Side-chain swaps in a minibinder against phosphomevalonate kinase

The target was phosphomevalonate kinase from Cladocera.

Target sequence: MNTNPKRIFCFSGKRKCGKDYVAEILHEELSSENSVIIRISAPIKQFWAAEKNLDYQQLLSNGAYKETYRVQMIEWSEEQRAKDPGFFCRAAVQIFHGDEHPIWIVSDLRRASDLEFFRNNYKDRVTTIRIAASESVRKQRGFNFTAGVDDVDSECGLDQVSDWDLIMNNDGEKSILKSGIQSLVNLGRNL

Starting binder sequence: MTKEELRKKLKEIVDEANKKNFKTKEEAKEFFKKAFPDAKFESLKGGKSKGLILRIPENQLVINFKTKNGKILASTMEDIFKEALKD

Predicted structure:
Amino acid sequence: MNTNPKRIFCFSGKRKCGKDYVAEILHEELSSENSVIIRISAPIKQFWAAEKNLDYQQLLSNGAYKETYRVQMIEWSEEQRAKDPGFFCRAAVQIFHGDEHPIWIVSDLRRASDLEFFRNNYKDRVTTIRIAASESVRKQRGFNFTAGVDDVDSECGLDQVSDWDLIMNNDGEKSILKSGIQSLVNLGRNL
Amino acid sequence: MTKEELRKKLKEIVDEANKKNFKTKEEAKEFFKKAFPDAKFESLKGGKSKGLILRIPENQLVINFKTKNGKILASTMEDIFKEALKD
């Protein structure tokens, strides 16, 4: 189904850590012709929008609408993952046209089974990045701890992972962040 | 029209669209707008269309687009999930 990508960048991090910012910069630097951002959550939200007639744009938001359905979507997705742990990873690759791009930027790695899917199927082509930011910096960016969101597996499921290929600290020093991003850009350009 | 009937109609129109060999997402979008004139259309993500959301009273349908070999391919959610299954 999917072609043989040459590099997969998998980003993980807590809410408001800046992982989307870093992923977007990487995508811009590697160009949209060579790279694609893939969100594993997209097939879940698209299915629920279509099946339950939900407003897709509001499901993408961080508001009350998404929270109304969050538990149900998580439960449904866990049932599907129990049957086929790689299902949503493969569906997301389809939705975002992974077969047309040699570089994949997975921007929302959250589950151990999703990490295992990429590592088992693509091995040394996978580069894993954890974006870290202090709680104080995340609060400045609008983080408010929410029970049922920040204490469940979708946010904590990778906390025990210690073998990240790169840990990037996003506590406001742009030169440090820029150096880390440049190293990823160099990997993407030296395929 | 029931949700099931709309899904069947969408699948038929998607299959027809894929036979047209559209070169741009704009051409594909216009084809779907003509096929569903009473629907409201939204882009699935951002300013560069990766597909469409169709809002027809009391129903919502999703079409994904991709480019392969210079041609636009459209997929329903059923198509995507079928391809994602392992045999």
């Amino acid at each position: 189904m999917n072609t043989n990508p040459k590099r997969i960048f998998c980003f993980s991090g807590k809410r408001k850590c800046g992982k989307d910012y870093v992923a977007e910069i990487l995508h811009e630097e590697l160009s949209s012709e060579n790279s694609v951002i893939i969100r594993i959550s997209a097939p879940i939200k698209q299915f629920w929008a279509a099946e339950k007639n939900l407003d897709y744009q509001q499901l993408l938001s961080n508001g009350a609408y998404k929270e109304t359905y969050r538990v149900q979507m998580i439960e449904w997705s866990e049932e599907q993952r129990a049957k086929d742990p790689g299902f949503f990873c493969r569906a997301a690759v389809q939705i975002f046209h992974g077969d047309e791009h040699p570089i994949w930027i997975v921007s929302d790695l959250r589950r151990a089974s999703d990490l295992e899917f990429f590592r088992n199927n693509y091995k040394d082509r996978v580069t894993t990045i954890r974006i870290a930011a202090s709680e104080s910096v995340r609060k400045q960016r609008g983080f408010n701890f929410t029970a049922g969101v920040d204490d469940v597996d979708s946010e904590c499921g990778l906390d025990q992972v210690s073998d990240w290929d790169l840990i990037m600290n996003n506590d406001g020093e742009k030169s440090i962040l820029k150096s880390g991003i440049q190293s990823l850009v160099n990997l993407g350009r030296n395929l | 029209m029931t949700k099931e009937e709309l899904r069947k109609k969408l699948k038929e129109i998607v299959d027809e669209a894929n036979k047209k060999n559209f070169k741009t997402k704009e051409e594909a979008k216009e084809f779907f707008k003509k096929a569903f004139p009473d629907a409201k259309f939204e882009s699935l993500k951002g300013g560069k269309s990766k597909g469409l959301i169709l809002r027809i009273p009391e129903n919502q349908l999703v079409i994904n687009f991709k480019t392969k070999n210079g041609k636009i391919l459209a997929s329903t959610m059923e198509d995507i999930f079928k391809e994602a299954l392992k045999d």

All structures and outcomes described here were computed from models of the binding interface, not measured.

The first mutant was Val62Met + Asn64Tyr, on the binder's third strand. Val62 had rested against target Ala50, and Asn64 had hydrogen-bonded to target Gln46. The modelled interface improved greatly, and this mutant became the reference. Met62 reached target Gln46 and Tyr56, while Tyr64 retained the hydrogen bond and lay against Gln46 and Ile95. Together, the larger side chains probably covered more surface, outweighing a lost salt bridge between binder Arg7 and target Glu51.

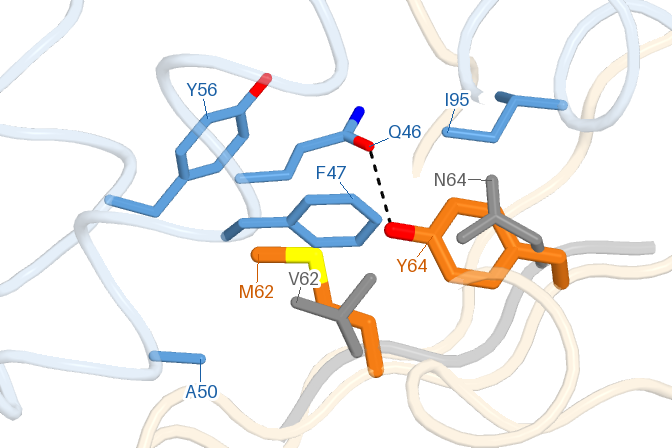
Val62Met and Asn64Tyr near target Gln46, Ala50, Tyr56 and Ile95, with old side chains gray, new ones orange and target residues blue. The close-ups each come from a single predicted structure, whose polar contacts are dashed; only those that persist from model to model count as bonds in the text.

Glu42Asp + Gln60Arg altered the first and third strands. Glu42 had hydrogen-bonded to target Gln57, while Gln60 had contacted target Ala49, Leu54 and Asp55 and bonded to the backbone of Tyr56. This was a far poorer predicted binder, with no reliable placement on the target. A long, charged arginine may have fitted badly in the space glutamine had occupied.

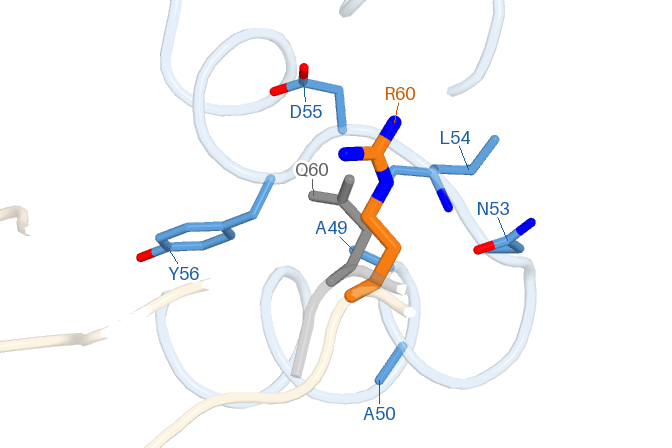
Gln60Arg beside target Ala49, Leu54, Asp55 and Tyr56.

Glu42Asp + Arg55Phe combined the same shortening of the partner of target Gln57 with a swap on the second strand, where Arg55 had leaned on target Tyr56. The modelled interface deteriorated sharply. Asp42 only grazed Gln57, although Phe55 still met Tyr56. Losing a positive charge near target Asp55, a salt-bridge partner in the starting design, may have mattered.

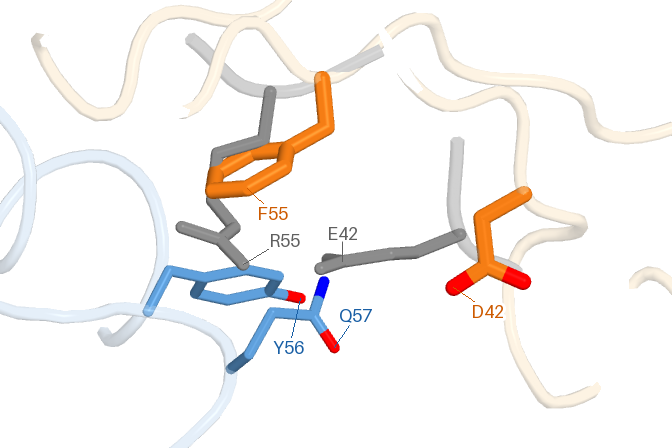
Arg55Phe and Glu42Asp with target Tyr56 and Gln57.

Leu44Phe + Glu58Tyr introduced aromatic rings. Leu44, on the first strand, had sat against target Ile95 and Phe96, and the loop residue Glu58 had brushed target Asn53. The pair was computed to be strongly unfavorable. Both new residues kept those partners, while binder Ile80 lost target Phe47. The rings may have been too bulky, but the contacts did little to explain so large a decline.

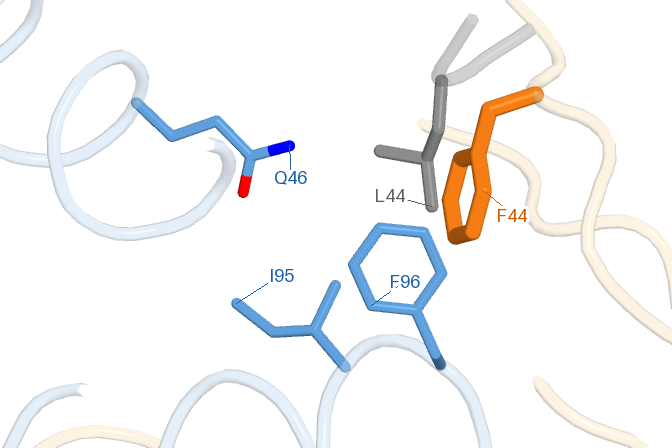
Leu44Phe with target Gln46, Ile95 and Phe96.

In Leu61Met + Lys66Met, both swaps lay on the third strand. Leu61 had skimmed target Ala50, and Lys66 had contacted target His97 and formed a salt bridge with Asp99. The combination was predicted to be harmful. Met61 made no lasting contact, and Met66 kept His97 but, being uncharged, could not pair with Asp99, a plausible source of the loss.

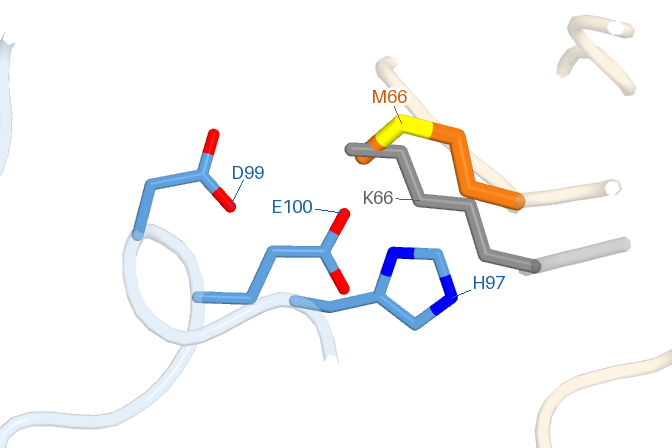
Lys66Met near target His97, Asp99 and Glu100.

Phe65Leu + Phe81Asn removed aromatic rings from the third strand and third helix. The backbone of Phe65 had hydrogen-bonded to target His97, and Phe81 had rested on target Phe87. The mutant was a much poorer predicted binder and could not be positioned with confidence. A small, polar asparagine probably suited Phe87 badly, though the swap at 65 could also have contributed.

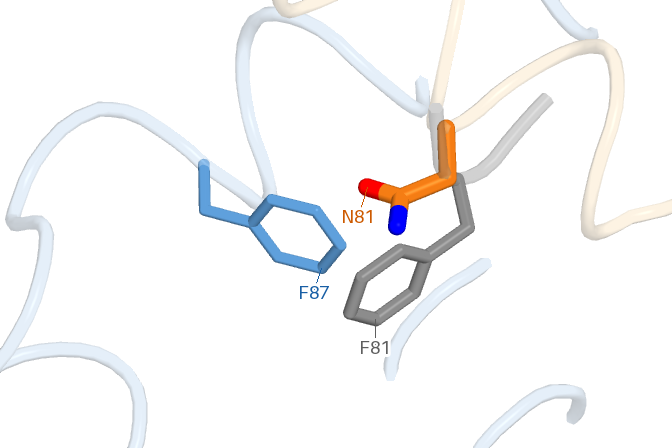
Phe81Asn beside target Phe87, with the mutant overlaid on the reference pose.

Leu61Ile + Met77Arg changed the residue skimming target Ala50 and a third-helix methionine nestled against target Gln46, Phe47 and Ala50. The pair was computed to be highly unfavorable, and the binder's position became uncertain. Burying arginine's charge on this largely nonpolar patch was the likelier problem, although neither swap was tested alone.

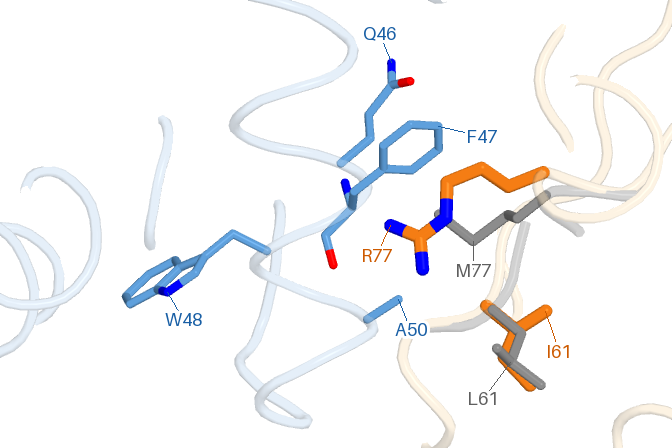
Met77Arg and Leu61Ile near target Gln46, Phe47 and Ala50, superposed on the reference pose.

Glu58Arg + Asn59Tyr lay where a loop entered the third strand. Both original residues had lightly touched target Asn53, and Asn59 also Ala50. The modelled interface deteriorated markedly. The larger side chains still only brushed Asn53, and binder Met77 lost target Gln46. These small differences left the size of the effect unexplained.

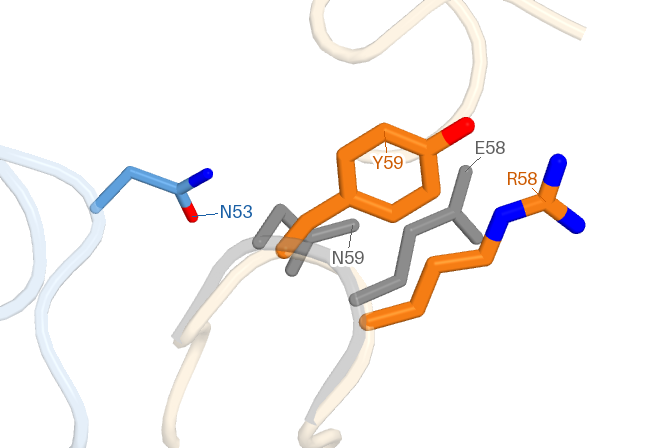
Asn59Tyr and Glu58Arg next to target Asn53.

Ser49Trp + Asp87Gln involved loop residues. Ser49 had had no steady partner, and the terminal Asp87 had grazed target Arg90. The swaps were predicted to be harmless, but brought no gain and were not kept. Neither new residue engaged the target consistently, suggesting that even tryptophan added little when it found no surface to settle on.

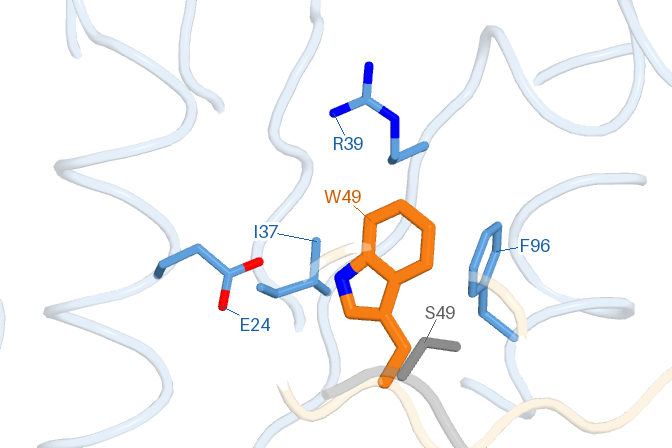
Ser49Trp with target Glu24, Ile37, Arg39 and Phe96.

Glu42Asp + Lys68Arg preserved both charges. Glu42 had bonded to target Gln57, and Lys68, on the third strand, had just reached target Asp99 and Glu100. The modelled interface was about as good as before, and the reference stayed. Asp42 held the bond to Gln57, while Arg68 had no stable contact. This tolerance suggested that Arg60 and Phe55 had been the main liabilities in the earlier Glu42Asp mutants.

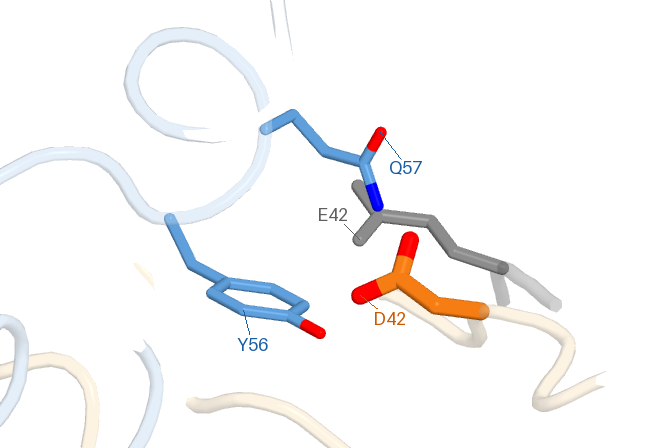
Glu42Asp beside target Tyr56 and Gln57.

Lys3Ala + Phe65Leu changed the residues hydrogen-bonding to the backbone of target Ala50, from the first helix, and to target His97, from the third strand. The result was a far poorer predicted binder. The pose shifted, both bonds disappeared, and Ala3 ended up grazing target Asp99. Alanine could not replace lysine's side-chain bond, and Leu65, present in another much poorer mutant, may have supported its strand less well than phenylalanine.

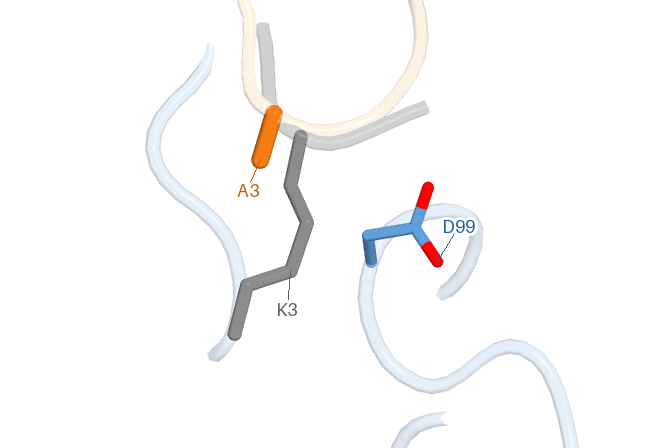
Lys3Ala and target Asp99, with the reference binder overlaid on the mutant's pose.

Lys50Gln + Arg55Thr removed positive charges from the second strand. Lys50 had brushed target His97 and Glu100, and Arg55 had lain against target Tyr56. This was computed to be unfavorable. Neither replacement stayed in touch with the target, and new hydrogen bonds from binder Lys3 and Lys48 did not compensate. Taken with Arg55Phe, the result suggested that position 55 benefited from both length and positive charge.

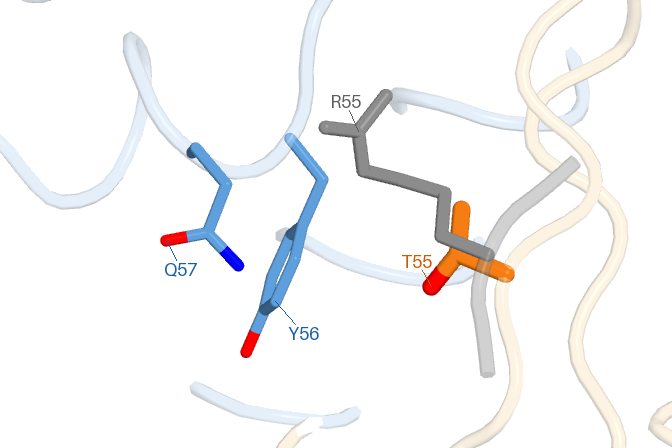
Arg55Thr near target Tyr56 and Gln57.

Ser49Asn + Phe81Met changed the unengaged loop serine and the ring resting on target Phe87. The pair was predicted to be helpful and became the new reference. Asn49 hydrogen-bonded to target Glu100, and Met81 contacted both Phe47 and Phe87, while binder Ile80 let go of Phe47. Unlike the asparagine tried at 81, methionine offered a flexible, nonpolar chain that could plausibly adapt to both rings, though either swap might have supplied the gain.

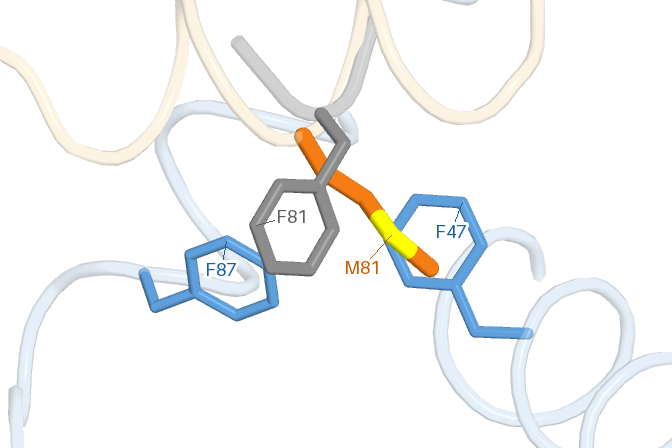
Phe81Met with target Phe47 and Phe87.

Gln60Val + Leu85Gln came next. Gln60 still lay along target Ala49, Leu54 and Asp55, bonded to the Tyr56 backbone, and Leu85, in the final loop, touched target Phe87. The modelled interface improved, and this mutant took over as the reference. The pose shifted, with Val60 meeting target Ala50 and Asn53 and forming a backbone hydrogen bond to the latter, while Gln85 kept Phe87. Binder Glu42 lost target Gln57 and approached the like-charged Asp55, but binder Ser43 gained a backbone bond to Gln57. Compact, strand-favoring valine may have allowed a fit that arginine had not.

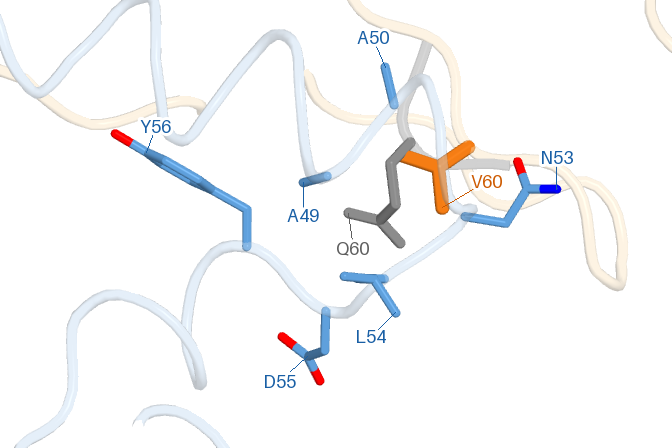
Gln60Val among target Ala49, Ala50, Asn53, Leu54, Asp55 and Tyr56.

In Lys3Arg + Glu42Ala, the original lysine had hydrogen-bonded to target Asn53 and the Ala50 backbone, and the glutamate had sat near target Asp55. The mutant was a poorer predicted binder. Ala42 removed the like-charge pairing, but Arg3 traded lysine's bonds for one to the backbone of target Glu51. As with Lys3Ala, losing lysine's particular contacts may have been the cost.

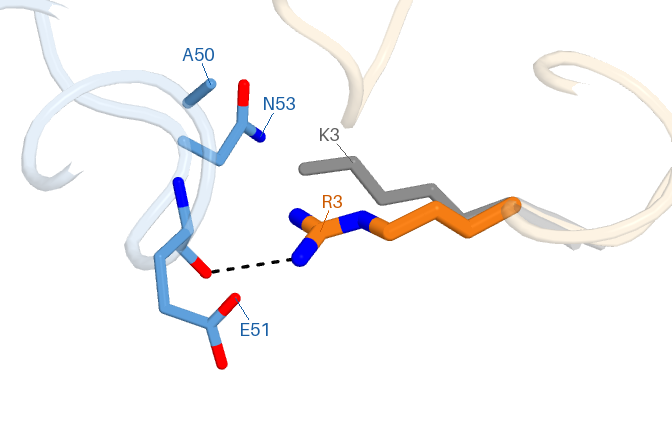
Lys3Arg beside target Ala50, Glu51 and Asn53.

The best design therefore carried Ser49Asn + Gln60Val + Val62Met + Asn64Tyr + Phe81Met + Leu85Gln. It was a far better predicted binder than the starting design, with a confidently modelled interface.

Final binder sequence: MTKEELRKKLKEIVDEANKKNFKTKEEAKEFFKKAFPDAKFESLKGGKNKGLILRIPENVLMIYFKTKNGKILASTMEDIMKEAQKD

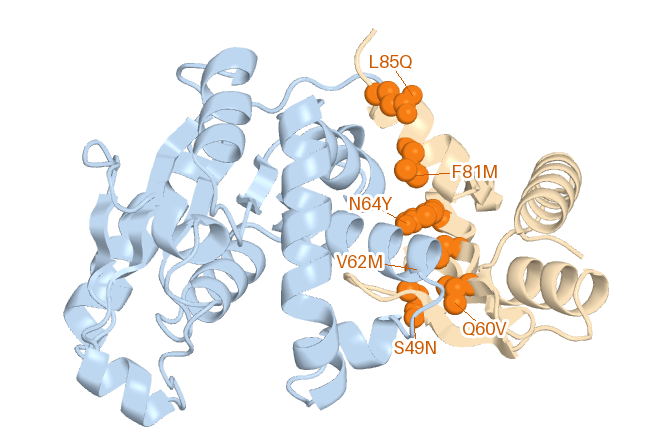
The final complex, with the target pale blue, the binder pale orange and side chains that differ from the start as orange spheres.

The predictions favored a binder whose third strand and third helix covered the target's helical surface with mostly nonpolar side chains. On the strand, they favored compact Val60 against target Ala50 and Asn53, long Met62 against Gln46 and Tyr56, and Tyr64, able both to bond to Gln46 and to cover Ile95. On the helix, flexible methionines at 77 and 81 suited target Phe47, Ala50 and Phe87. Around this center, they favored keeping Lys3 for its hydrogen bonds, Leu44 beside target Gln46 and Tyr56, Phe65 with its backbone bond to target His97, and positive charges at 55 and 66, facing target Asp55 and the Asp99 and Glu100 pair respectively.

Since every swap came with a partner, individual effects remained inferences. With that caution, the predictions argued against arginine at binder position 60 or 77, a small polar residue at 81, bulky replacements at 44, 58 and 59, and giving up Lys3, Arg55, Phe65 or Lys66.